A Three-Helix Minibinder Against a Pullulanase, Residue by Residue

The target is a pullulanase from Savagea, an enzyme family that cuts branch links in starch-like polysaccharides; the sequence used may be a single domain of it. The surface covered by the binder has three parts. A set of strands offers a greasy patch (L49, L58, A59, F61) bordered by charged residues (E9, R22, E24, R47). A loop from I11 to L18 mixes acids with P14, T15 and I17. A second loop, G68 to I70, lies at the edge.

The binder is a 64-residue minibinder of three helices. In the starting design, helix 1 lay over the strands, the start of helix 2 met the G68 loop, and helix 3 covered the I11 to L18 loop. Both the structures and the verdicts here were computed, not measured, so every outcome is a prediction.

Target sequence: MEIQLKEIERIEDPTGILAGVREEVHFVVRFEDEEDELYRADGIGVRLLIHVDEQAILAHFIYETADGAILQYELDEDELQALYEHYAQNK
Starting design: NSSSSSSAAARFLKALEKAILLIRRAPKDGSESIRRSAERLLRENPEIEEYAGYWLSYYRRKYQ

Here is the predicted structure of the unmutated complex.
Amino acid sequence: MEIQLKEIERIEDPTGILAGVREEVHFVVRFEDEEDELYRADGIGVRLLIHVDEQAILAHFIYETADGAILQYELDEDELQALYEHYAQNK
Amino acid sequence: NSSSSSSAAARFLKALEKAILLIRRAPKDGSESIRRSAERLLRENPEIEEYAGYWLSYYRRKYQ
Repeated sequence: MEIQLKEIERIEDPTGILAGVREEVHFVVRFEDEEDELYRADGIGVRLLIHVDEQAILAHFIYETADGAILQYELDEDELQALYEHYAQNK
Repeated sequence: NSSSSSSAAARFLKALEKAILLIRRAPKDGSESIRRSAERLLRENPEIEEYAGYWLSYYRRKYQ
């Protein structure tokens, strides 16, 4: 799995009810196996919601980079962990 | 009502956090798919609607 970190953005909580600092992280991810259902030549988009203080992924979605359509798949634990580690190296 | 369990609170937070991610992106990216996914999530989890409404108003103003 090839990982490209595109953007990290701090999230402002207008309600004031959520504890801790949250960030949104944008990746483009390319799977190496062309038989994978998530394989795309130009990769797929992934957005994560991160709890900075708990060092945890709270939510994610994946999408087609061409038109922004959400893909109805979820990344597995190992894939999410790899994304978290990449984020942690570049924050 | 205090009969709810920690799993109900966990489901509430998970739904709210997913909704925040989608609501934040919908006005910025202009994606119909993201907007429809956010709306479906709110229909499926009406208990988060009040909080999601505040987030929606905030991000609509921010990205106009």

Trial 1. Two substitutions were made in the starting design: S to M at position 33 and Y to N at position 58. S33, in helix 2, touched the target's A69 and hydrogen-bonded to the backbone of I70. Y58, in helix 3, hydrogen-bonded to E12 and lay against P14. The pair came out behind in the prediction, and the starting design stayed the best. Neither new residue was placed with confidence. Methionine cannot replace serine's hydrogen bond, which may have contributed, but the two effects cannot be separated.

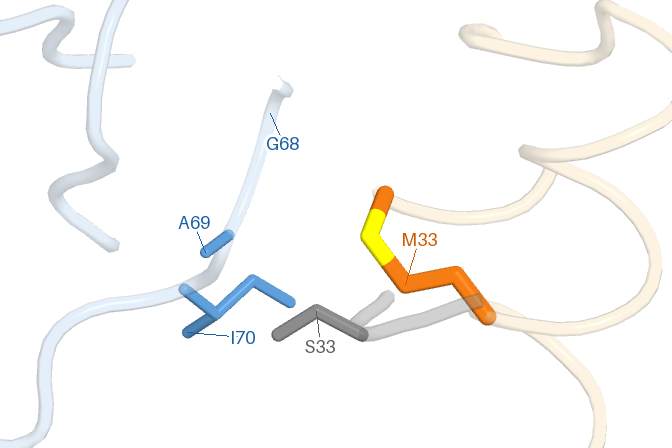
Close-up of S to M at position 33, with the old side chain in gray, the new one in orange and the target's G68, A69 and I70 in blue. Throughout, dashed lines are the polar contacts of just the one model drawn; some don't hold up in repeat predictions, and the text doesn't count them.

Trial 2. The substitution was S to N at position 31, in the binder loop before helix 2. S31 hydrogen-bonded to the backbone of the target's G68. The result was level with the best design so far, which was kept. N31 hydrogen-bonded to the backbone of D67 instead and rested against G68. Both side chains are small and polar, which probably explains why one could stand in for the other.

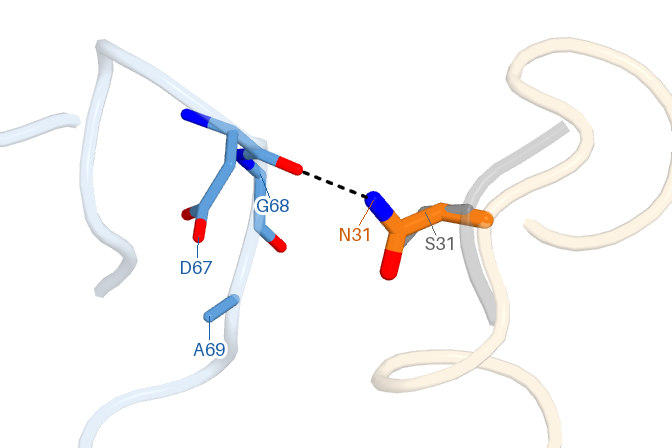
Close-up of S to N at position 31, with the target's D67, G68 and A69.

Trial 3. K to S at position 18 was combined with Y to K at position 59. K18, in helix 1, hydrogen-bonded to the backbone of the target's H60; Y59, in helix 3, did the same to the backbone of E12. The double change came out far behind in the prediction and was dropped. The model gave no reliable position for either new side chain. Serine is much shorter than lysine and may not have reached H60, though the share of each substitution is unknown.

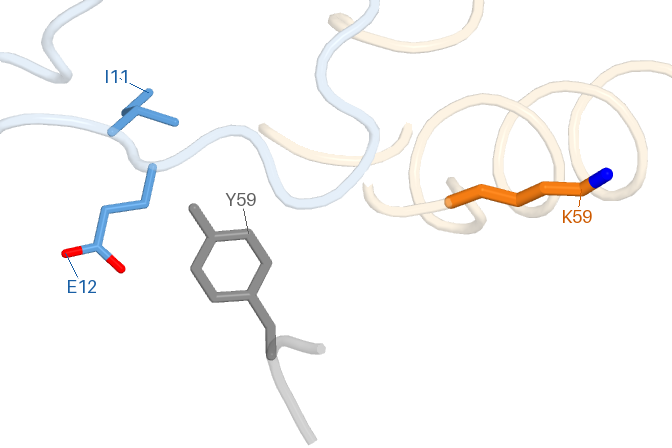
Close-up of Y to K at position 59, the variant laid onto the earlier design's pose, with the target's I11 and E12.

Trial 4. Position 18 was changed alone, from K to D, again replacing the lysine that hydrogen-bonded to the backbone of the target's H60. This too came out far behind, and the starting design remained the best. No trustworthy placement of D18 emerged. Aspartate is shorter than lysine and carries the opposite charge, so it was probably a poor substitute in both respects.

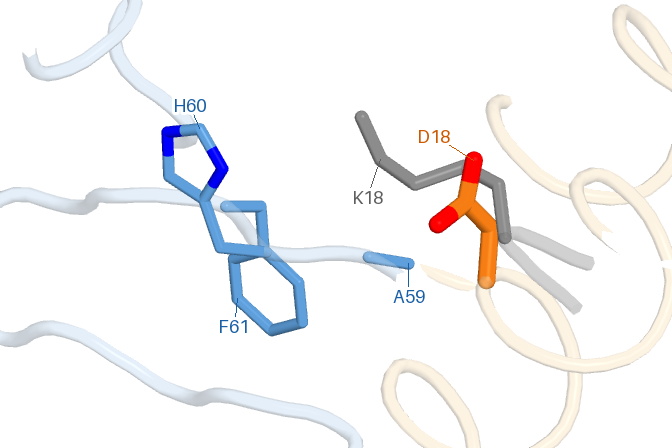
Close-up of K to D at position 18, the variant laid onto the earlier design's pose, with the target's A59, H60 and F61.

Trial 5. The substitution was K to M at position 62, in helix 3, where the lysine formed a salt bridge with the target's E12. The prediction put it level with the best design so far, which did not change. M62 held no lasting contact with the target, and Y59 lost its hydrogen bond to the backbone of E12. The uncharged methionine could not keep the salt bridge, so that bridge seems to have added little to the predicted binding.

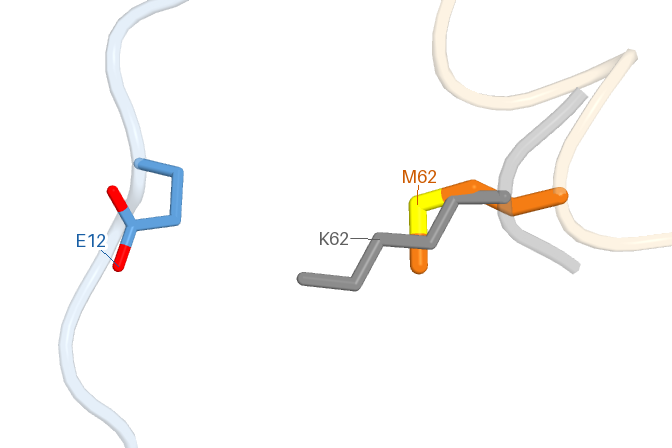
Close-up of K to M at position 62, with the target's E12.

Trial 6. I to L at position 34 came with R to K at position 40, both in helix 2. I34 sat against the target's F61 and I70, while R40 had no lasting contact. The outcome was level, and the best design so far was kept. L34 touched the same two residues, and K40 was as detached as R40 had been. Each swap preserved the character of its side chain, greasy in one case and positive in the other, which fits the small effect.

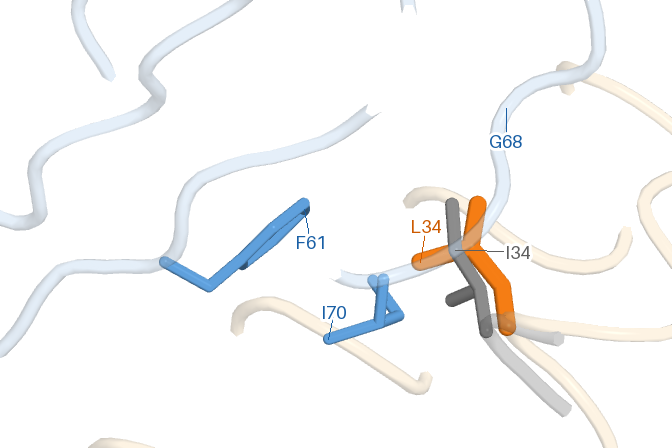
Close-up of I to L at position 34, with the target's F61, G68 and I70.

Trial 7. The substitution was E to D at position 17, in helix 1. E17 formed a salt bridge with the target's R22 and lay against L49 and L58. It came out ahead in the prediction and became the best design so far. D17 kept all of those contacts, so they do not explain the gain. Aspartate has the same charge on a shorter side chain, and perhaps that fitted slightly better.

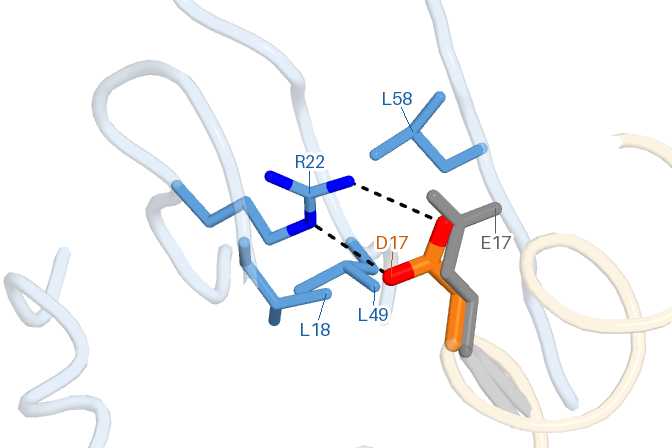
Close-up of E to D at position 17, with the target's L18, R22, L49 and L58.

Trial 8. Now on the design carrying D17, W to Y at position 55 was paired with Y to N at position 59, both in helix 3. W55 spread across the target's loop, from I11 through T15 and on to L18; Y59 hydrogen-bonded to the backbone of E12. The pair came out behind, and the D17 design stayed the best. Y55 touched only P14, N59 made no lasting contact, and K62 lost its salt bridge with E12. Tyrosine's smaller ring probably covered less of the loop, but the loss cannot be assigned to one position.

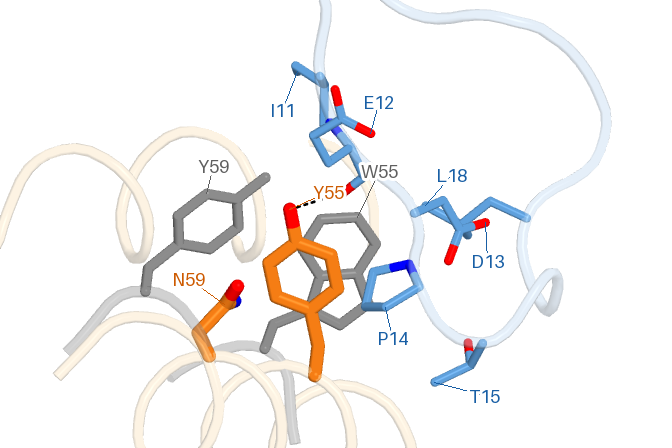
Close-up of W to Y at position 55 and Y to N at position 59, with the target's I11, E12, D13, P14, T15 and L18.

Trial 9. R to Q at position 25, in helix 1, was joined by Y to F at position 59. R25 formed salt bridges with the target's E9 and E24 and lay against F61 and R47, despite sharing a positive charge with R47. Y59 again hydrogen-bonded to the backbone of E12. The double change came out behind and was not kept. Q25 retained a hydrogen bond to E24 but no salt bridge, and F59 had no lasting contact. Lost charge pairing at position 25 is a plausible cause, though position 59 changed too.

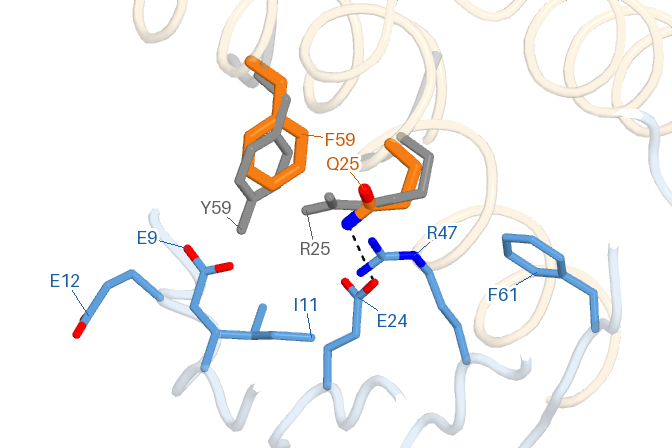
Close-up of R to Q at position 25 and Y to F at position 59, with the target's E9, I11, E12, E24, R47 and F61.

Trial 10. I to Y at position 34 was combined with Y to K at position 51, in helix 3. In the D17 design, I34 lay against the target's I70, and Y51 against I17. The result was far behind, so the best design so far stood. Neither new side chain was placed with confidence. A charged lysine is a poor match for greasy I17, which may be part of the reason, but the pair leaves the blame open.

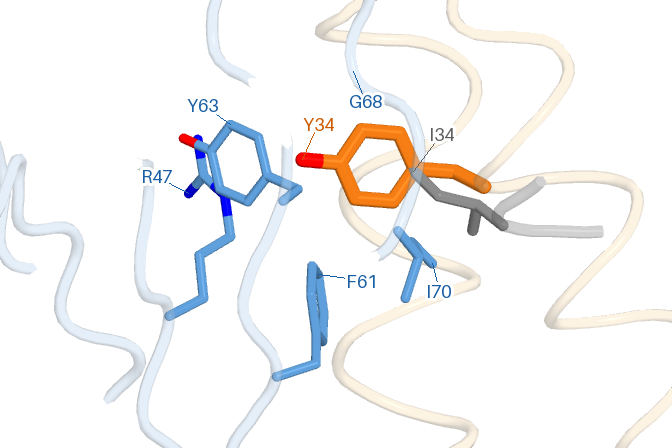
Close-up of I to Y at position 34, with the target's R47, F61, Y63, G68 and I70.

Trial 11. L to M at position 13, in helix 1, came with Y to F at position 54, in helix 3. L13 only grazed the target's L18, and Y54 sat against T15. This pair came out far ahead in the prediction and became the best design so far. M13 made light contact with I17, L18 and R22, while F54 touched P14 as well as T15. Nearby, L16 gained contact with I17 and L18, though W55 gave up I11 and E12. Phenylalanine lacks tyrosine's hydroxyl and may suit P14 better, but the credit belongs to the pair.

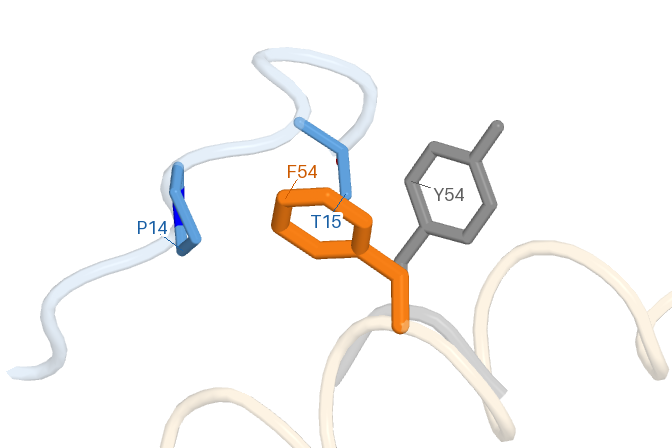
Close-up of Y to F at position 54, with the target's P14 and T15.

Trial 12. On the design now carrying D17, M13 and F54, I to L at position 34 was paired with Y to P at position 51. I34 lay against the target's I70; Y51 touched T15 and I17. The pair came out ahead and became the best design so far. L34 reached F61 as well as I70, P51 kept only I17, and Y58 lost its hydrogen bond to E12. Leucine's added contact with greasy F61 may have helped, but the trial does not separate it from the proline.

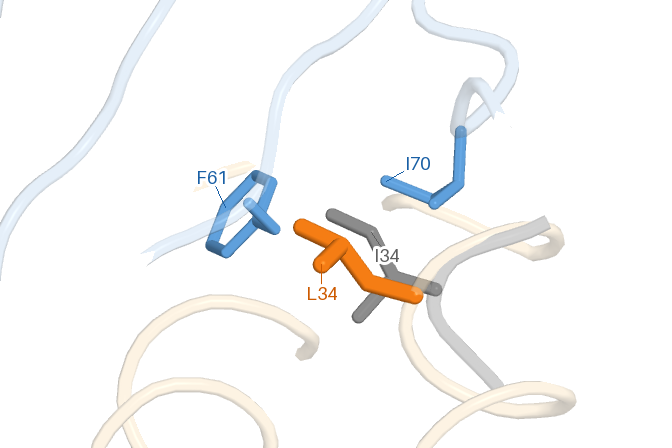
Close-up of I to L at position 34, with the target's F61 and I70.

Trial 13. The substitution was R to L at position 40, in helix 2. In the best design so far, now including L34 and P51, R40 hydrogen-bonded to the target's Q72. The two designs came out level, and R40 was retained. L40 had no lasting contact. Leucine cannot make that hydrogen bond, so the bond probably counted for little in the prediction.

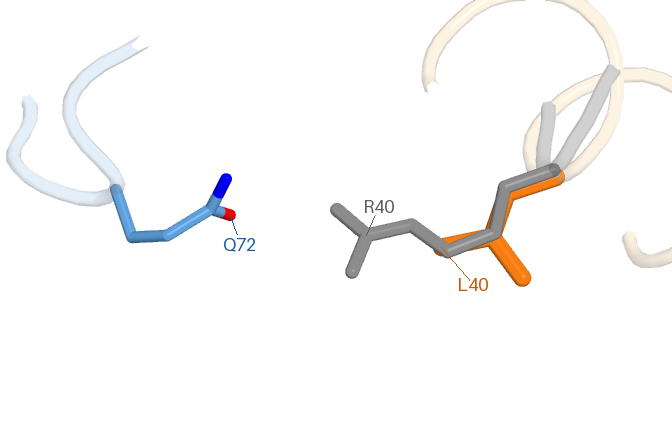
Close-up of R to L at position 40, with the target's Q72.

Trial 14. K to F at position 28, in helix 1, was combined with Y to V at position 58. K28 formed a salt bridge with the target's E9, and Y58 lay against P14. The variant came out far behind and was set aside. F28 found no lasting contact, while V58 still touched P14. Phenylalanine has no charge to pair with E9, a likely handicap, but position 58 changed at the same time.

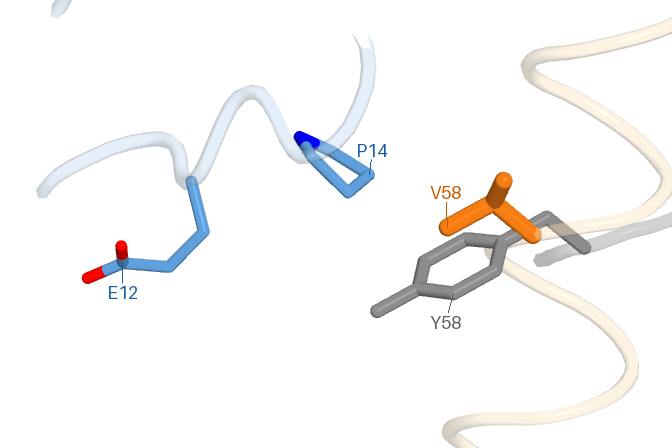
Close-up of Y to V at position 58, with the target's E12 and P14.

Trial 15. Position 34 was changed alone, from L to Y. L34 lay against the target's F61 and I70. The substitution came out far behind, leaving the best design so far unchanged. Y34 touched the same two residues, so its own contacts do not explain the drop; elsewhere, K18 lost its hydrogen bond to the backbone of H60. Tyrosine is bulkier than leucine and may have disturbed the fit around it.

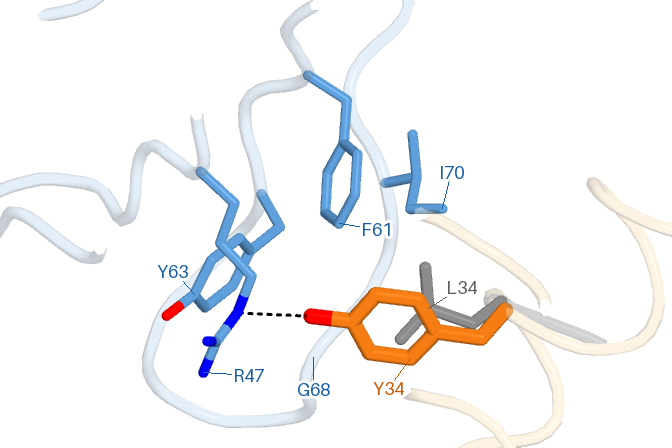
Close-up of L to Y at position 34, with the target's R47, F61, Y63, G68 and I70.

Trial 16. I to V at position 20, in helix 1, came with Y to F at position 58. I20 touched the target's I11, D13 and L18, and Y58 lay against P14. The pair came out far behind and was not carried forward. V20 kept only L18, whereas F58 still met P14. Valine is smaller than isoleucine, which could account for the lost contacts, but not necessarily for the whole result.

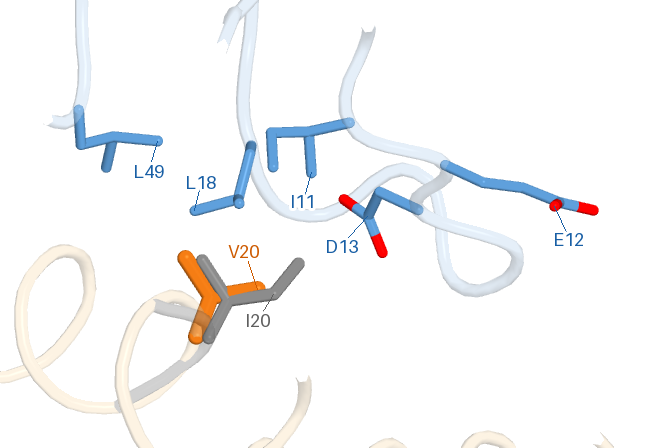
Close-up of I to V at position 20, with the target's I11, E12, D13, L18 and L49.

Trial 17. Y to F at position 58 was then made alone, again replacing the tyrosine that lay against the target's P14. It came out far behind, and Y58 was kept. F58 touched both P14 and E12, so local contact was not lost; at a distance, L16 let go of I17 and L18, and I20 of I11. The substitution removes only a hydroxyl, which therefore seems to matter, although the contacts do not show how.

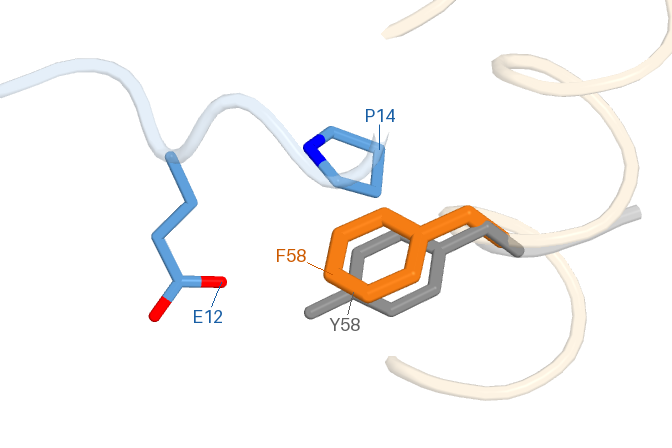
Close-up of Y to F at position 58, with the target's E12 and P14.

Trial 18. F to M at position 54 was paired with W to L at position 55. F54 lay against the target's P14 and T15; W55 hydrogen-bonded to D13 and covered P14, T15, I17 and L18. The pair came out far behind, and the best design so far held its place. M54 and L55 each touched only T15. Losing two aromatic rings probably exposed much of the loop, though neither loss was tested alone.

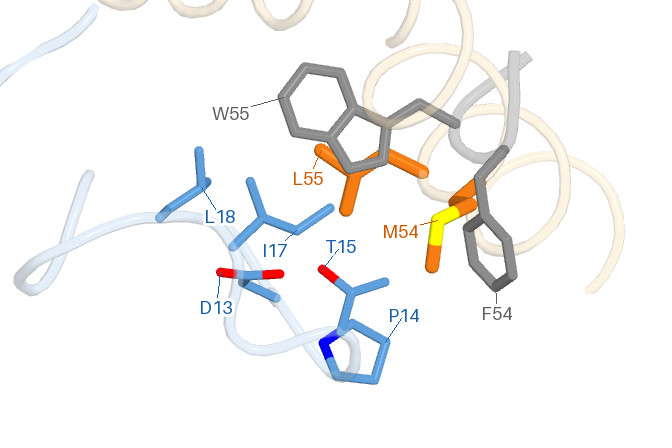
Close-up of W to L at position 55 and F to M at position 54, with the target's D13, P14, T15, I17 and L18.

The best design overall was the one from trial 12, which carries M13, D17, L34, P51 and F54. It came out far ahead of the starting design in the prediction.

Final design: NSSSSSSAAARFMKALDKAILLIRRAPKDGSESLRRSAERLLRENPEIEEPAGFWLSYYRRKYQ

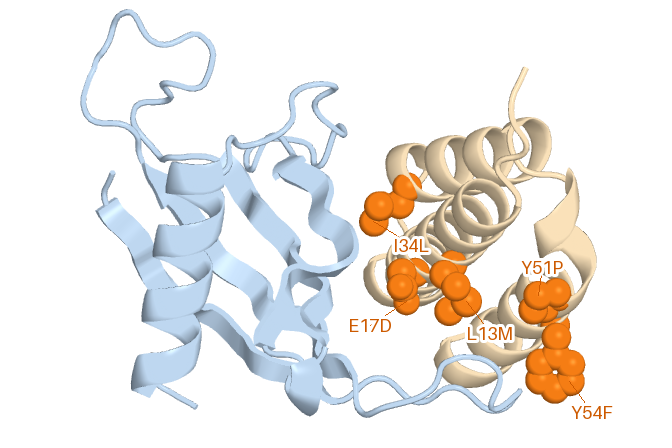
The whole final complex, with the target in pale blue, the binder in pale orange and the side chains that differ from the start as orange spheres.

What does this target want from a binder? Over the strands, the predictions favor a long, positive side chain at position 18, where lysine reaches the backbone of H60; aspartate there was heavily penalized on its own. At position 17 they favor a short acid facing R22. Positive residues at 25 and 28 pair with the target's acids, and replacing them coincided with losses, but always alongside another change.

Along the I11 to L18 loop, the predictions favor aromatic side chains at 54 and 55, with phenylalanine at 54 part of a large gain. Tyrosine at 58 should keep its hydroxyl, since phenylalanine alone cost a great deal. Tyrosine at 59 is best kept as a precaution: every replacement fared badly, but never by itself. Proline at 51 belonged to a successful pair and lysine to a failed one, so neither is settled.

Near F61 and I70, position 34 calls for a mid-sized greasy residue. Leucine and isoleucine both served, while tyrosine is to be avoided. Positions 31, 40 and 62 tolerated change, a reminder that a visible hydrogen bond or salt bridge is not always one the prediction depends on.